# Mutating a minibinder against a RusA family nuclease

The target was a RusA family crossover junction endodeoxyribonuclease from Chloroflexota.

Target sequence: MRQSHKSSEYRIVIPGKAVSFRSPKSGGYKAMIQEVAKRIFVKPIIGDTVEVRLDYFHLSRRRMDMDNIAKCVLDALNGIAYADDRQVRLQAATAYSLASVVFVEQGVVDLIKPLAQYEEYLFIRIREVRSTI

Starting binder: MKNIKKVEKLHKKYIKLGKDEKLTKKEVKKIIKKSIKSLKKLKVKKDERIEELIKEIEKLFKAVSKDEEFDKDEVIANMRLLLARFIDVLEQ

Predicted complex (target, then binder):
């Protein structure tokens, strides 16, 4: 059943408009992320380095405030996906406008599948980065 | 403007179809075929990008029609991307 699943990467899809850390709606958005994340993470990742990648698919032509969206998401995941946000040493946050921008990044096929069910969504990828050195 | 709104309506239809748990392969094929017909009826300027987009949608239709593994979510996601690109070309 999980033969194609990479053991160290977790994937979360959050439907709807992403919310800035500064928004009065941020508490509700955080709670939604936390509820989904709690079903996935039985225990926080313990390793010293966690990578979090955010890909926000939206219909707006306006520039997205990805720094404050990322802050909201990382705060929501704290204590669930990882015990301490200092573990998050690698992060990337990208916005994709379906209305005006064609992205060219390879390996995007899995990222676009939620378009079948959701008008807009945030795709969250979380993994432990293991160091051999 | 009128062409853009027609394609926008079509795009929104695929958003709704994606949520339909009971959507069958046969139904998806029929809807894509109707979409191709509607897009070809649009009175748009001759544009290689539009022709290419219709060609890509026809390829998707053929892929769904073959004895190949059918992934509804992937098919609908690709239709949404192609229609979004179609709208983007029309807005230029």
């Amino acid at each position: 059943m999980r033969q194609s699943h990479k053991s160290s990467e977790y994937r979360i899809v959050i439907p709807g408009k992403a919310v800035s850390f500064r928004s009065p709606k941020s508490g509700g958005y955080k709670a939604m992320i936390q509820e989904v994340a709690k079903r996935i993470f039985v225990k926080p990742i313990i390793g010293d380095t966690v990578e979090v990648r955010l890909d926000y698919f939206h219909l707006s032509r306006r520039r997205m405030d990805m720094d404050n969206i990322a802050k909201c998401v990382l705060d929501a995941l704290n204590g669930i996906a990882y015990a301490d946000d200092r573990q998050v040493r690698l992060q990337a946050a990208t916005a994709y406008s379906l209305a005006s921008v064609v992205f060219v990044e390879q390996g995007v096929v899995d990222l676009i599948k939620p378009l079948a069910q959701y008008e807009e969504y945030l795709f969250i990828r979380i993994r432990e980065v293991r160091s051999t050195i | 403007m009128k062409n853009i709104k027609k394609v926008e309506k079509l795009h929104k239809k695929y958003i709704k179809l994606g949520k339909d748990e009971k959507l069958t392969k046969k139904e998806v094929k029929k809807i894509i075929k109707k979409s191709i017909k509607s897009l070809k009826k649009l009175k748009v300027k001759k544009d290689e990008r539009i022709e290419e987009l219709i060609k890509e949608i026809e390829k998707l239709f053929k892929a769904v029609s073959k004895d190949e593994e059918f992934d509804k979510d992937e098919v609908i996601a690709n239709m949404r991307l192609l229609l979004a690109r179609f709208i983007d070309v029309l807005e230029q």

All structures and binding effects described here were predicted by computer, and none was measured.

## Helix 1 and helix 4

The first mutant carried p.Gly18Leu and p.Leu81Phe. It was predicted to bind more weakly than the starting design, which remained the incumbent, the best design so far. Gly18, in binder helix 1, had grazed target Ala116 and Gln117, while Leu81, in helix 4, had rested against target Ile112 and Leu115. The mutant could not be placed reliably on the target. Both mutations added bulk, so crowding at either site was plausible.

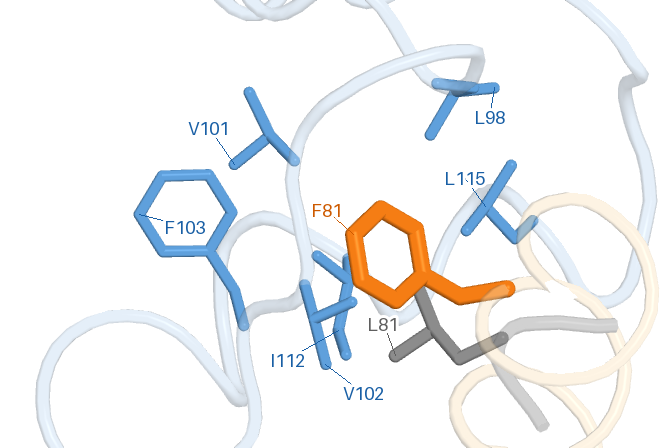
Binder p.Leu81Phe, with the old side chain gray, the new one orange, and target residues including Leu98, Ile112 and Leu115 blue. Each close-up shows one of several predicted models, with close polar atoms joined by dashes; the text follows the consensus of the predictions, so the two can differ.

Introduced into the incumbent, p.Gly18Pro and p.Glu91Gly produced a predicted loss in binding. Glu91, in helix 4, had formed a salt bridge with target Arg61, which glycine could not supply. Proline, lacking a backbone amide hydrogen, may also have distorted helix 1. No dependable complex emerged to distinguish these explanations.

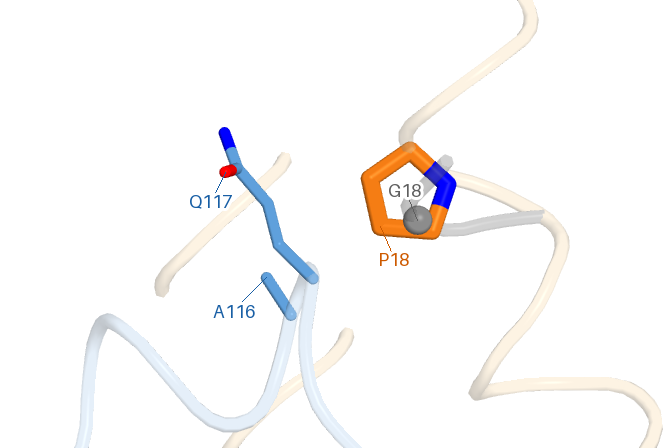
Binder p.Gly18Pro with target Ala116 and Gln117.

In the mutant with p.Ile15Tyr and p.Gly18Ile, modelled recognition of the target was poorer. Ile15 had lain against target Glu119, about one helical turn from the binder's Gly18. The new contacts were uncertain, but larger side chains on this face could have held helix 1 away from the target.

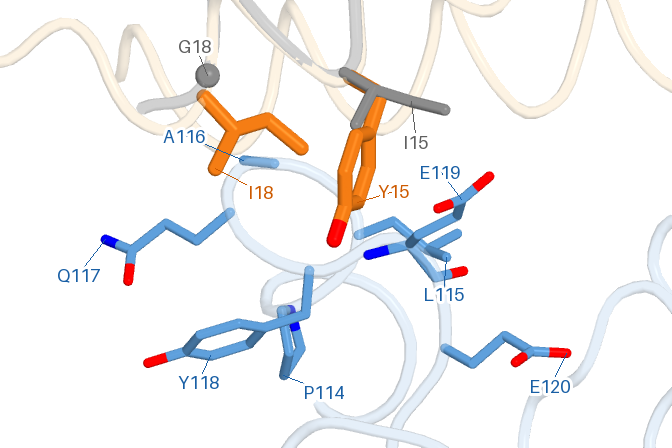
Binder p.Ile15Tyr and p.Gly18Ile, laid onto the earlier design's pose, with target Pro114 through Glu120.

A mutant combining p.Asn78Val and p.Arg80Met was computed to bind more weakly than the incumbent. In helix 4, Asn78 had only brushed target Ile112, whereas Arg80 had hydrogen-bonded to the backbone of target Leu115, Tyr118 and Glu119 and leaned on Leu115. Methionine offered length but no side-chain hydrogen-bond donor. That made it the likelier cause, although the mutant's placement was unresolved.

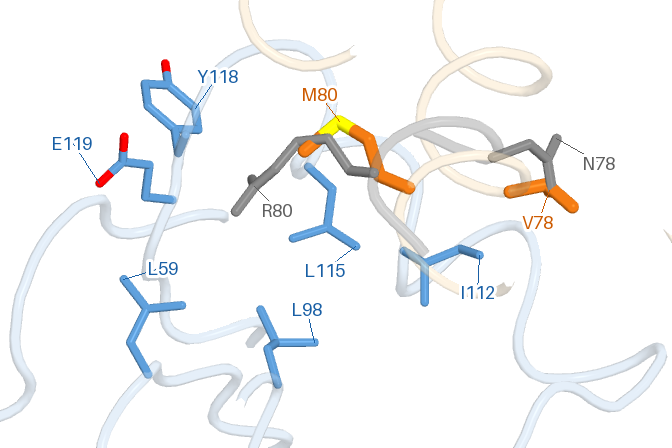
Binder p.Asn78Val and p.Arg80Met with target residues including Ile112, Leu115, Tyr118 and Glu119.

Adding p.Ala77Met and p.Glu91Phe to the incumbent lowered predicted binding. Ala77 had fitted its methyl group against target Ile112 and Lys113, where a long methionine may have lacked room. Phenylalanine at 91 also gave up the charge that paired with target Arg61. The modelled complex was too uncertain to show which mattered.

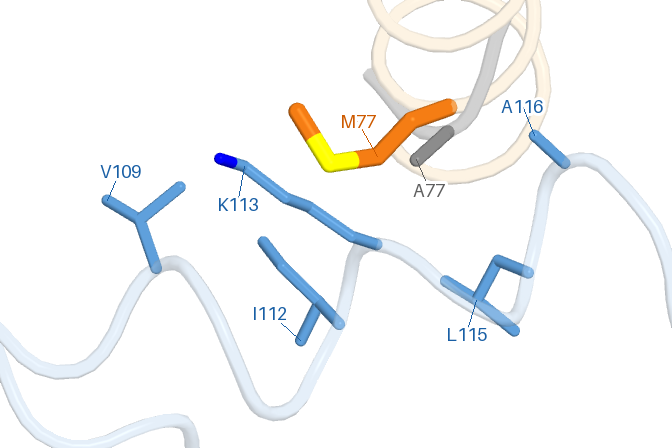
Binder p.Ala77Met with target Val109, Ile112, Lys113, Leu115 and Ala116.

With p.Gly18Lys and p.Arg85Ser, recognition of the target was expected to be poorer. Arg85, in helix 4, had lain against target Val102, and serine offered much less surface for such packing. Lysine meanwhile put a long, charged chain where glycine had skimmed target Ala116 and Gln117. Either could have contributed, and no convincing binding arrangement was found.

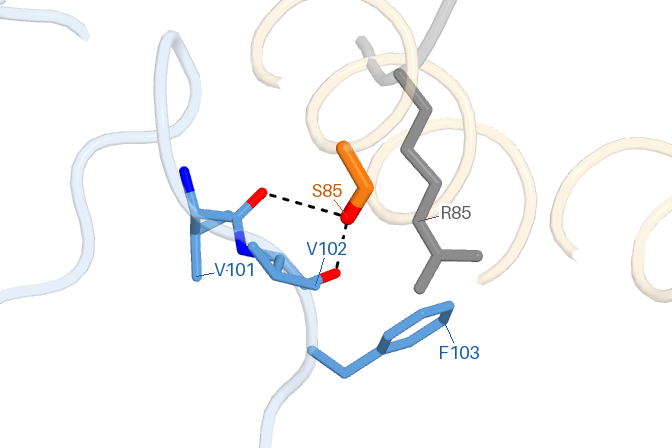
Binder p.Arg85Ser with target Val101, Val102 and Phe103.

The next mutant, p.Ala77Lys with p.Arg80Tyr, was predicted to bind more weakly than the incumbent. Its orientation was unclear, but the old contacts suggested reasons. Lysine brought bulk and positive charge beside target Ile112 and Lys113, and a rigid tyrosine was unlikely to reproduce arginine's hydrogen bonds to the target backbone.

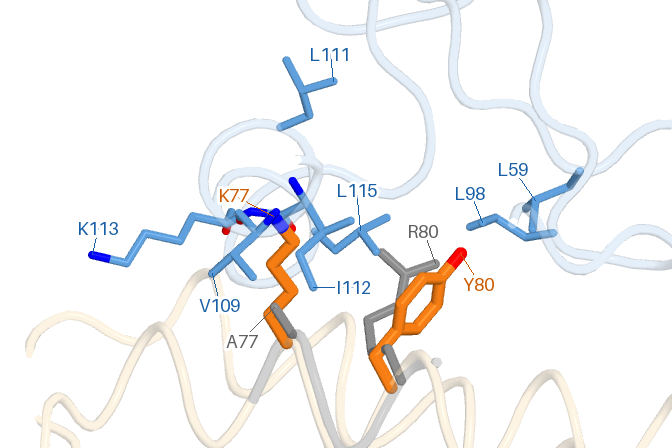
Binder p.Ala77Lys and p.Arg80Tyr, laid onto the earlier design's pose, with target residues including Ile112, Lys113 and Leu115.

Introduced together, p.Glu74Asp and p.Glu91Tyr produced essentially no net change in predicted binding, and neither was kept. Asp74, in helix 4, grazed target Val109 and Lys113 just as the longer glutamate had. Tyr91 exchanged the salt bridge with target Arg61 for a glancing contact. The bridge therefore seemed dispensable, which shifted suspicion for the earlier losses involving position 91 toward p.Gly18Pro and p.Ala77Met.

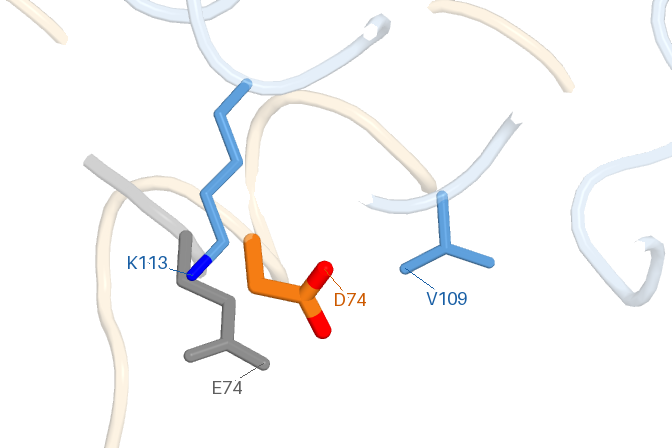
Binder p.Glu74Asp with target Val109 and Lys113.

In the mutant bearing p.Ile15His and p.Ala77Tyr, computed recognition was poorer. Histidine put a polar ring where isoleucine had met target Glu119, and tyrosine put a large ring where alanine had met target Ile112 and Lys113. No trustworthy structure of the complex resulted, but the loss again fitted a shortage of space at position 77.

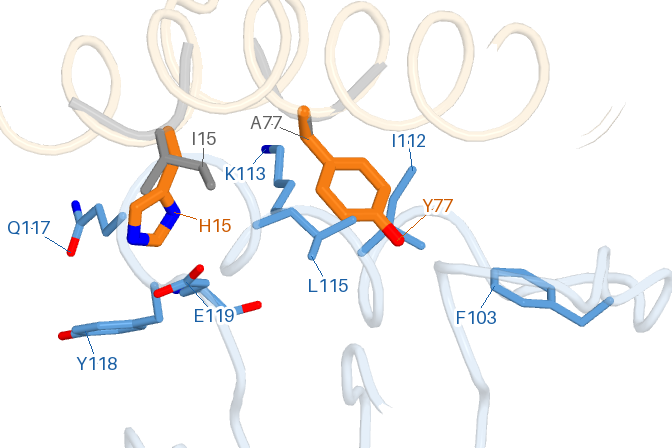
Binder p.Ile15His and p.Ala77Tyr, laid onto the earlier design's pose, with target residues including Ile112, Lys113 and Glu119.

The pairing of p.Ile15Val with p.Arg85Phe was modelled as binding more weakly than the incumbent. Valine trimmed a single carbon from the side chain facing target Glu119, and phenylalanine was chemically a reasonable neighbour for target Val102. The old contacts did not readily explain the loss, and the new ones could not be established.

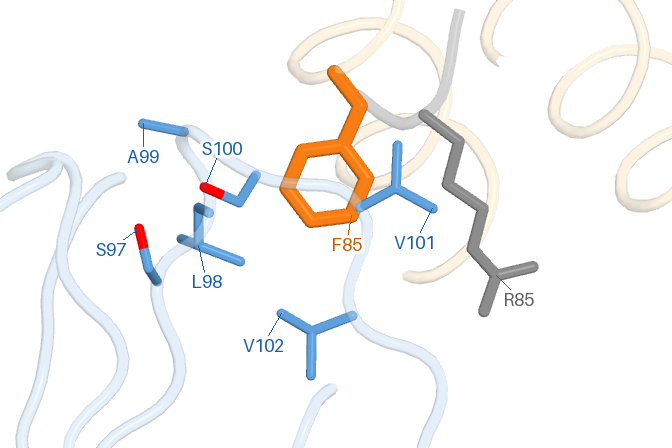
Binder p.Arg85Phe with target Ser97 through Val102.

Placed in the incumbent, p.Val7Ile and p.Gly18Ala brought a loss in predicted binding. Val7, in helix 1, had made no lasting contact with the target, and the mutant had no well-defined binding position. Perhaps even a methyl group at 18 was too much beside target Ala116, although an effect of Ile7 on the binder's own fold could not be excluded.

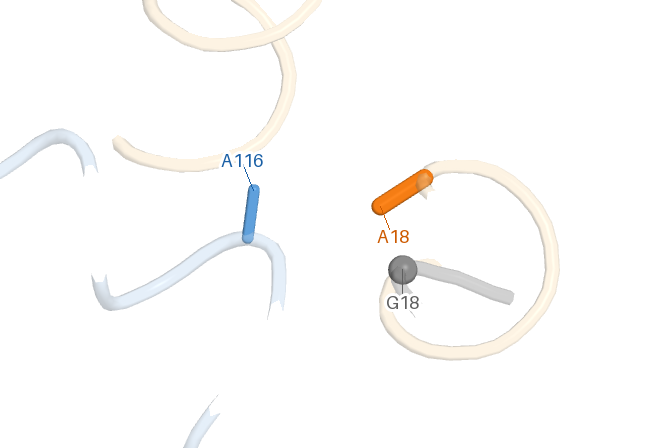
Binder p.Gly18Ala with target Ala116.

For p.Leu81His with p.Asp88Tyr, predicted recognition was poorer. Leu81 had met the nonpolar side chains of target Ile112 and Leu115, where burying histidine's polar nitrogens would probably be costly. Further along helix 4, a bulky tyrosine replaced the aspartate that had rested on target Ser100. The mutant's contacts were undetermined, and the starting design remained the incumbent.

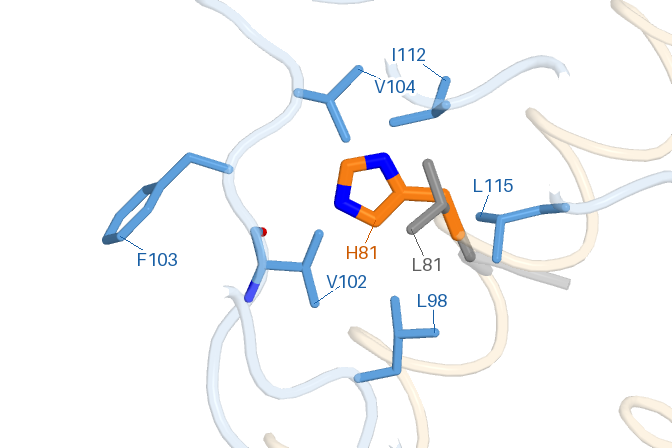
Binder p.Leu81His with target residues including Leu98, Phe103, Ile112 and Leu115.

## The start of helix 4 and the surrounding scaffold

The mutant carrying p.Leu42Ile and p.Asp73Leu was predicted to bind more strongly and became the incumbent. Position 42, in a binder loop, had no persistent target contact before or after. Asp73 had rested on target Ala116, and Leu73 kept that contact while also reaching target Lys113. A nonpolar side chain probably suited alanine's methyl group better than a carboxylate did, though neither mutation was tested alone.

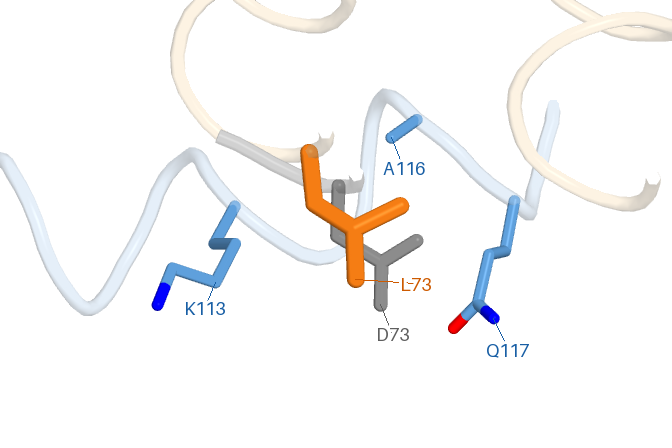
Binder p.Asp73Leu with target Lys113, Ala116 and Gln117.

Introduced into this new incumbent, p.Arg49Lys and p.Glu74Tyr left computed binding about the same, so the mutant was set aside. Neither arginine nor lysine at 49, in helix 3, engaged the target steadily. Glu74 by now lay against target Val109, and tyrosine extended that contact to target Ile112 and Lys113. Binder Leu73 lost its contact with Lys113, however, and the ring's wider reach brought no evident benefit.

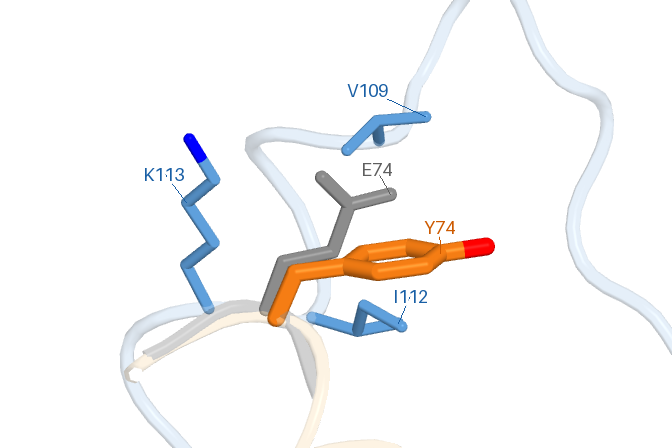
Binder p.Glu74Tyr with target Val109, Ile112 and Lys113.

In the mutant with p.Ser38Thr and p.Phe70Tyr, predicted recognition was better, and both mutations were carried forward. Neither position 38, in helix 2, nor position 70, in a loop, touched the target consistently before or after, and binder Leu73 lost its contact with target Lys113. The contacts did not explain the gain.

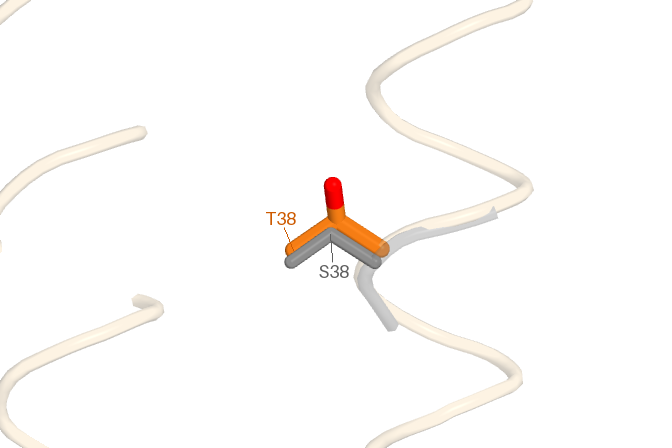
Binder p.Ser38Thr, with no target residue near enough to be drawn.

## Helix 1 and helix 3

A mutant combining p.Tyr14Leu and p.Ile15Asn was predicted to bind far more weakly than the incumbent and was dropped. Tyr14 had only skimmed target Ala116, while Ile15 had lain against target Gln117 and Glu119. No reliable complex was obtained. Asparagine, polar and a poor helix former, may have undone that packing, and losing the tyrosine ring may have disturbed the binder itself.

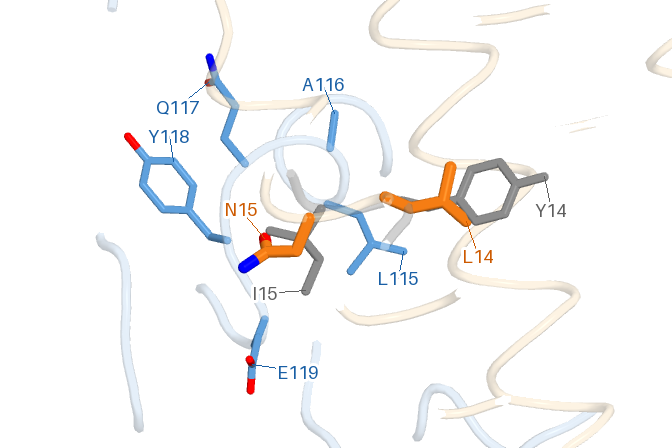
Binder p.Tyr14Leu and p.Ile15Asn with target Leu115 through Glu119.

Introduced into the incumbent, p.Arg49Lys and p.Glu56Asn produced a large predicted gain in binding, and both were kept. Neither helix 3 position had previously held a stable target contact. Now Lys49 hydrogen-bonded to the backbone of target Ser100 and lay against target Val102, Asn56 grazed target Val102 and Phe103, and binder Glu52 also settled against Val102. In helix 1, Gly18 gained a backbone-to-backbone hydrogen bond with target Ala116, and Lys19 bonded to the backbone of target Gln117. Binder Leu81 lost its contact with target Ile112.

Such scattered changes suggested that the whole binder had shifted its seating. Since p.Arg49Lys had brought no gain alongside p.Glu74Tyr, any benefit from it apparently depended on context, such as Asn56 or the intervening mutations at 38 and 70.

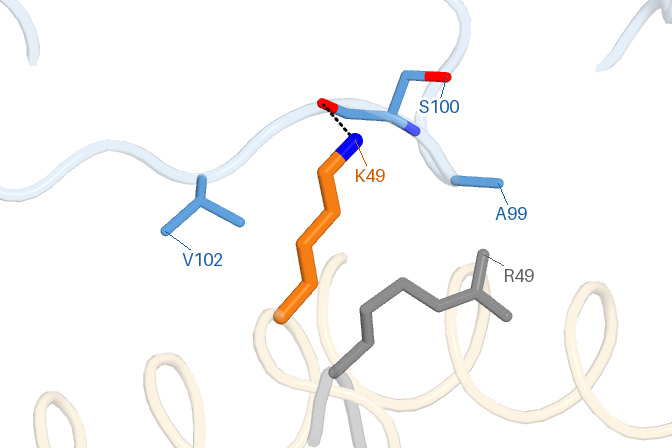
Binder p.Arg49Lys, with the old binder laid onto the new pose, beside target Ala99, Ser100 and Val102.

## The whole interface

This last mutant was the best design overall, with a confidently modelled interface and far better predicted binding than the start. It carried p.Ser38Thr, p.Leu42Ile, p.Arg49Lys, p.Glu56Asn, p.Phe70Tyr and p.Asp73Leu.

Final binder: MKNIKKVEKLHKKYIKLGKDEKLTKKEVKKIIKKSIKTLKKIKVKKDEKIEELIKNIEKLFKAVSKDEEYDKLEVIANMRLLLARFIDVLEQ

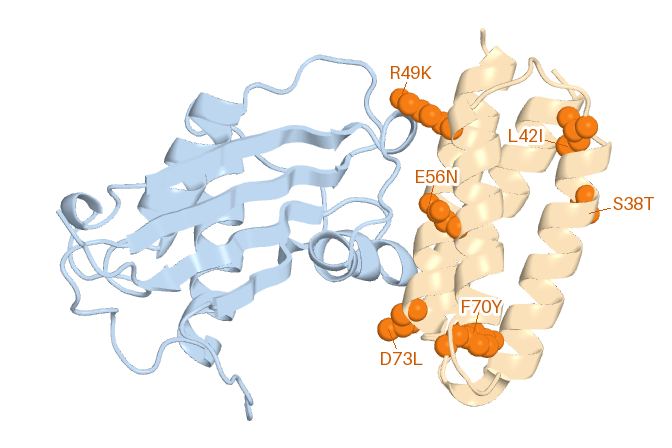
The whole final complex, with the target pale blue, the binder pale orange and side chains that differ from the start as orange spheres.

The predictions favored a helix 4 that covered the target's nonpolar surface with aliphatic side chains. Leu73 and Ile76 met target Ala116, a small Ala77 fitted against target Ile112 and Lys113, Leu81 met target Leu98, Val101 and Leu115, and Ala84 met Leu98. Acidic binder residues flanked this patch: Asp71 paired with target Lys113, and Asp88 and Glu91 with target Arg61, although Glu91 appeared replaceable.

They also favored hydrogen bonds to the target's backbone from long, basic side chains. Binder Arg80 reached Leu115, Tyr118 and Glu119, binder Lys19 reached Gln117, and binder Lys49 reached Ser100. Helix 3 covered target Val102 with Lys49, Glu52 and Leu53, while helix 1 approached closely, with Ile15 against target Glu119 and Gly18 bonded to target Ala116.

Because mutations always came in pairs, the cautions for single positions remained inferences. The predictions favored avoiding any side chain at 18, added bulk at 77, an aromatic or polar ring at 81, and replacement of Ile15 or Arg80. Both mutants that altered Arg85 also fared worse, though each changed a sensitive helix 1 position too. The favored designs kept all these residues and varied the positions around them.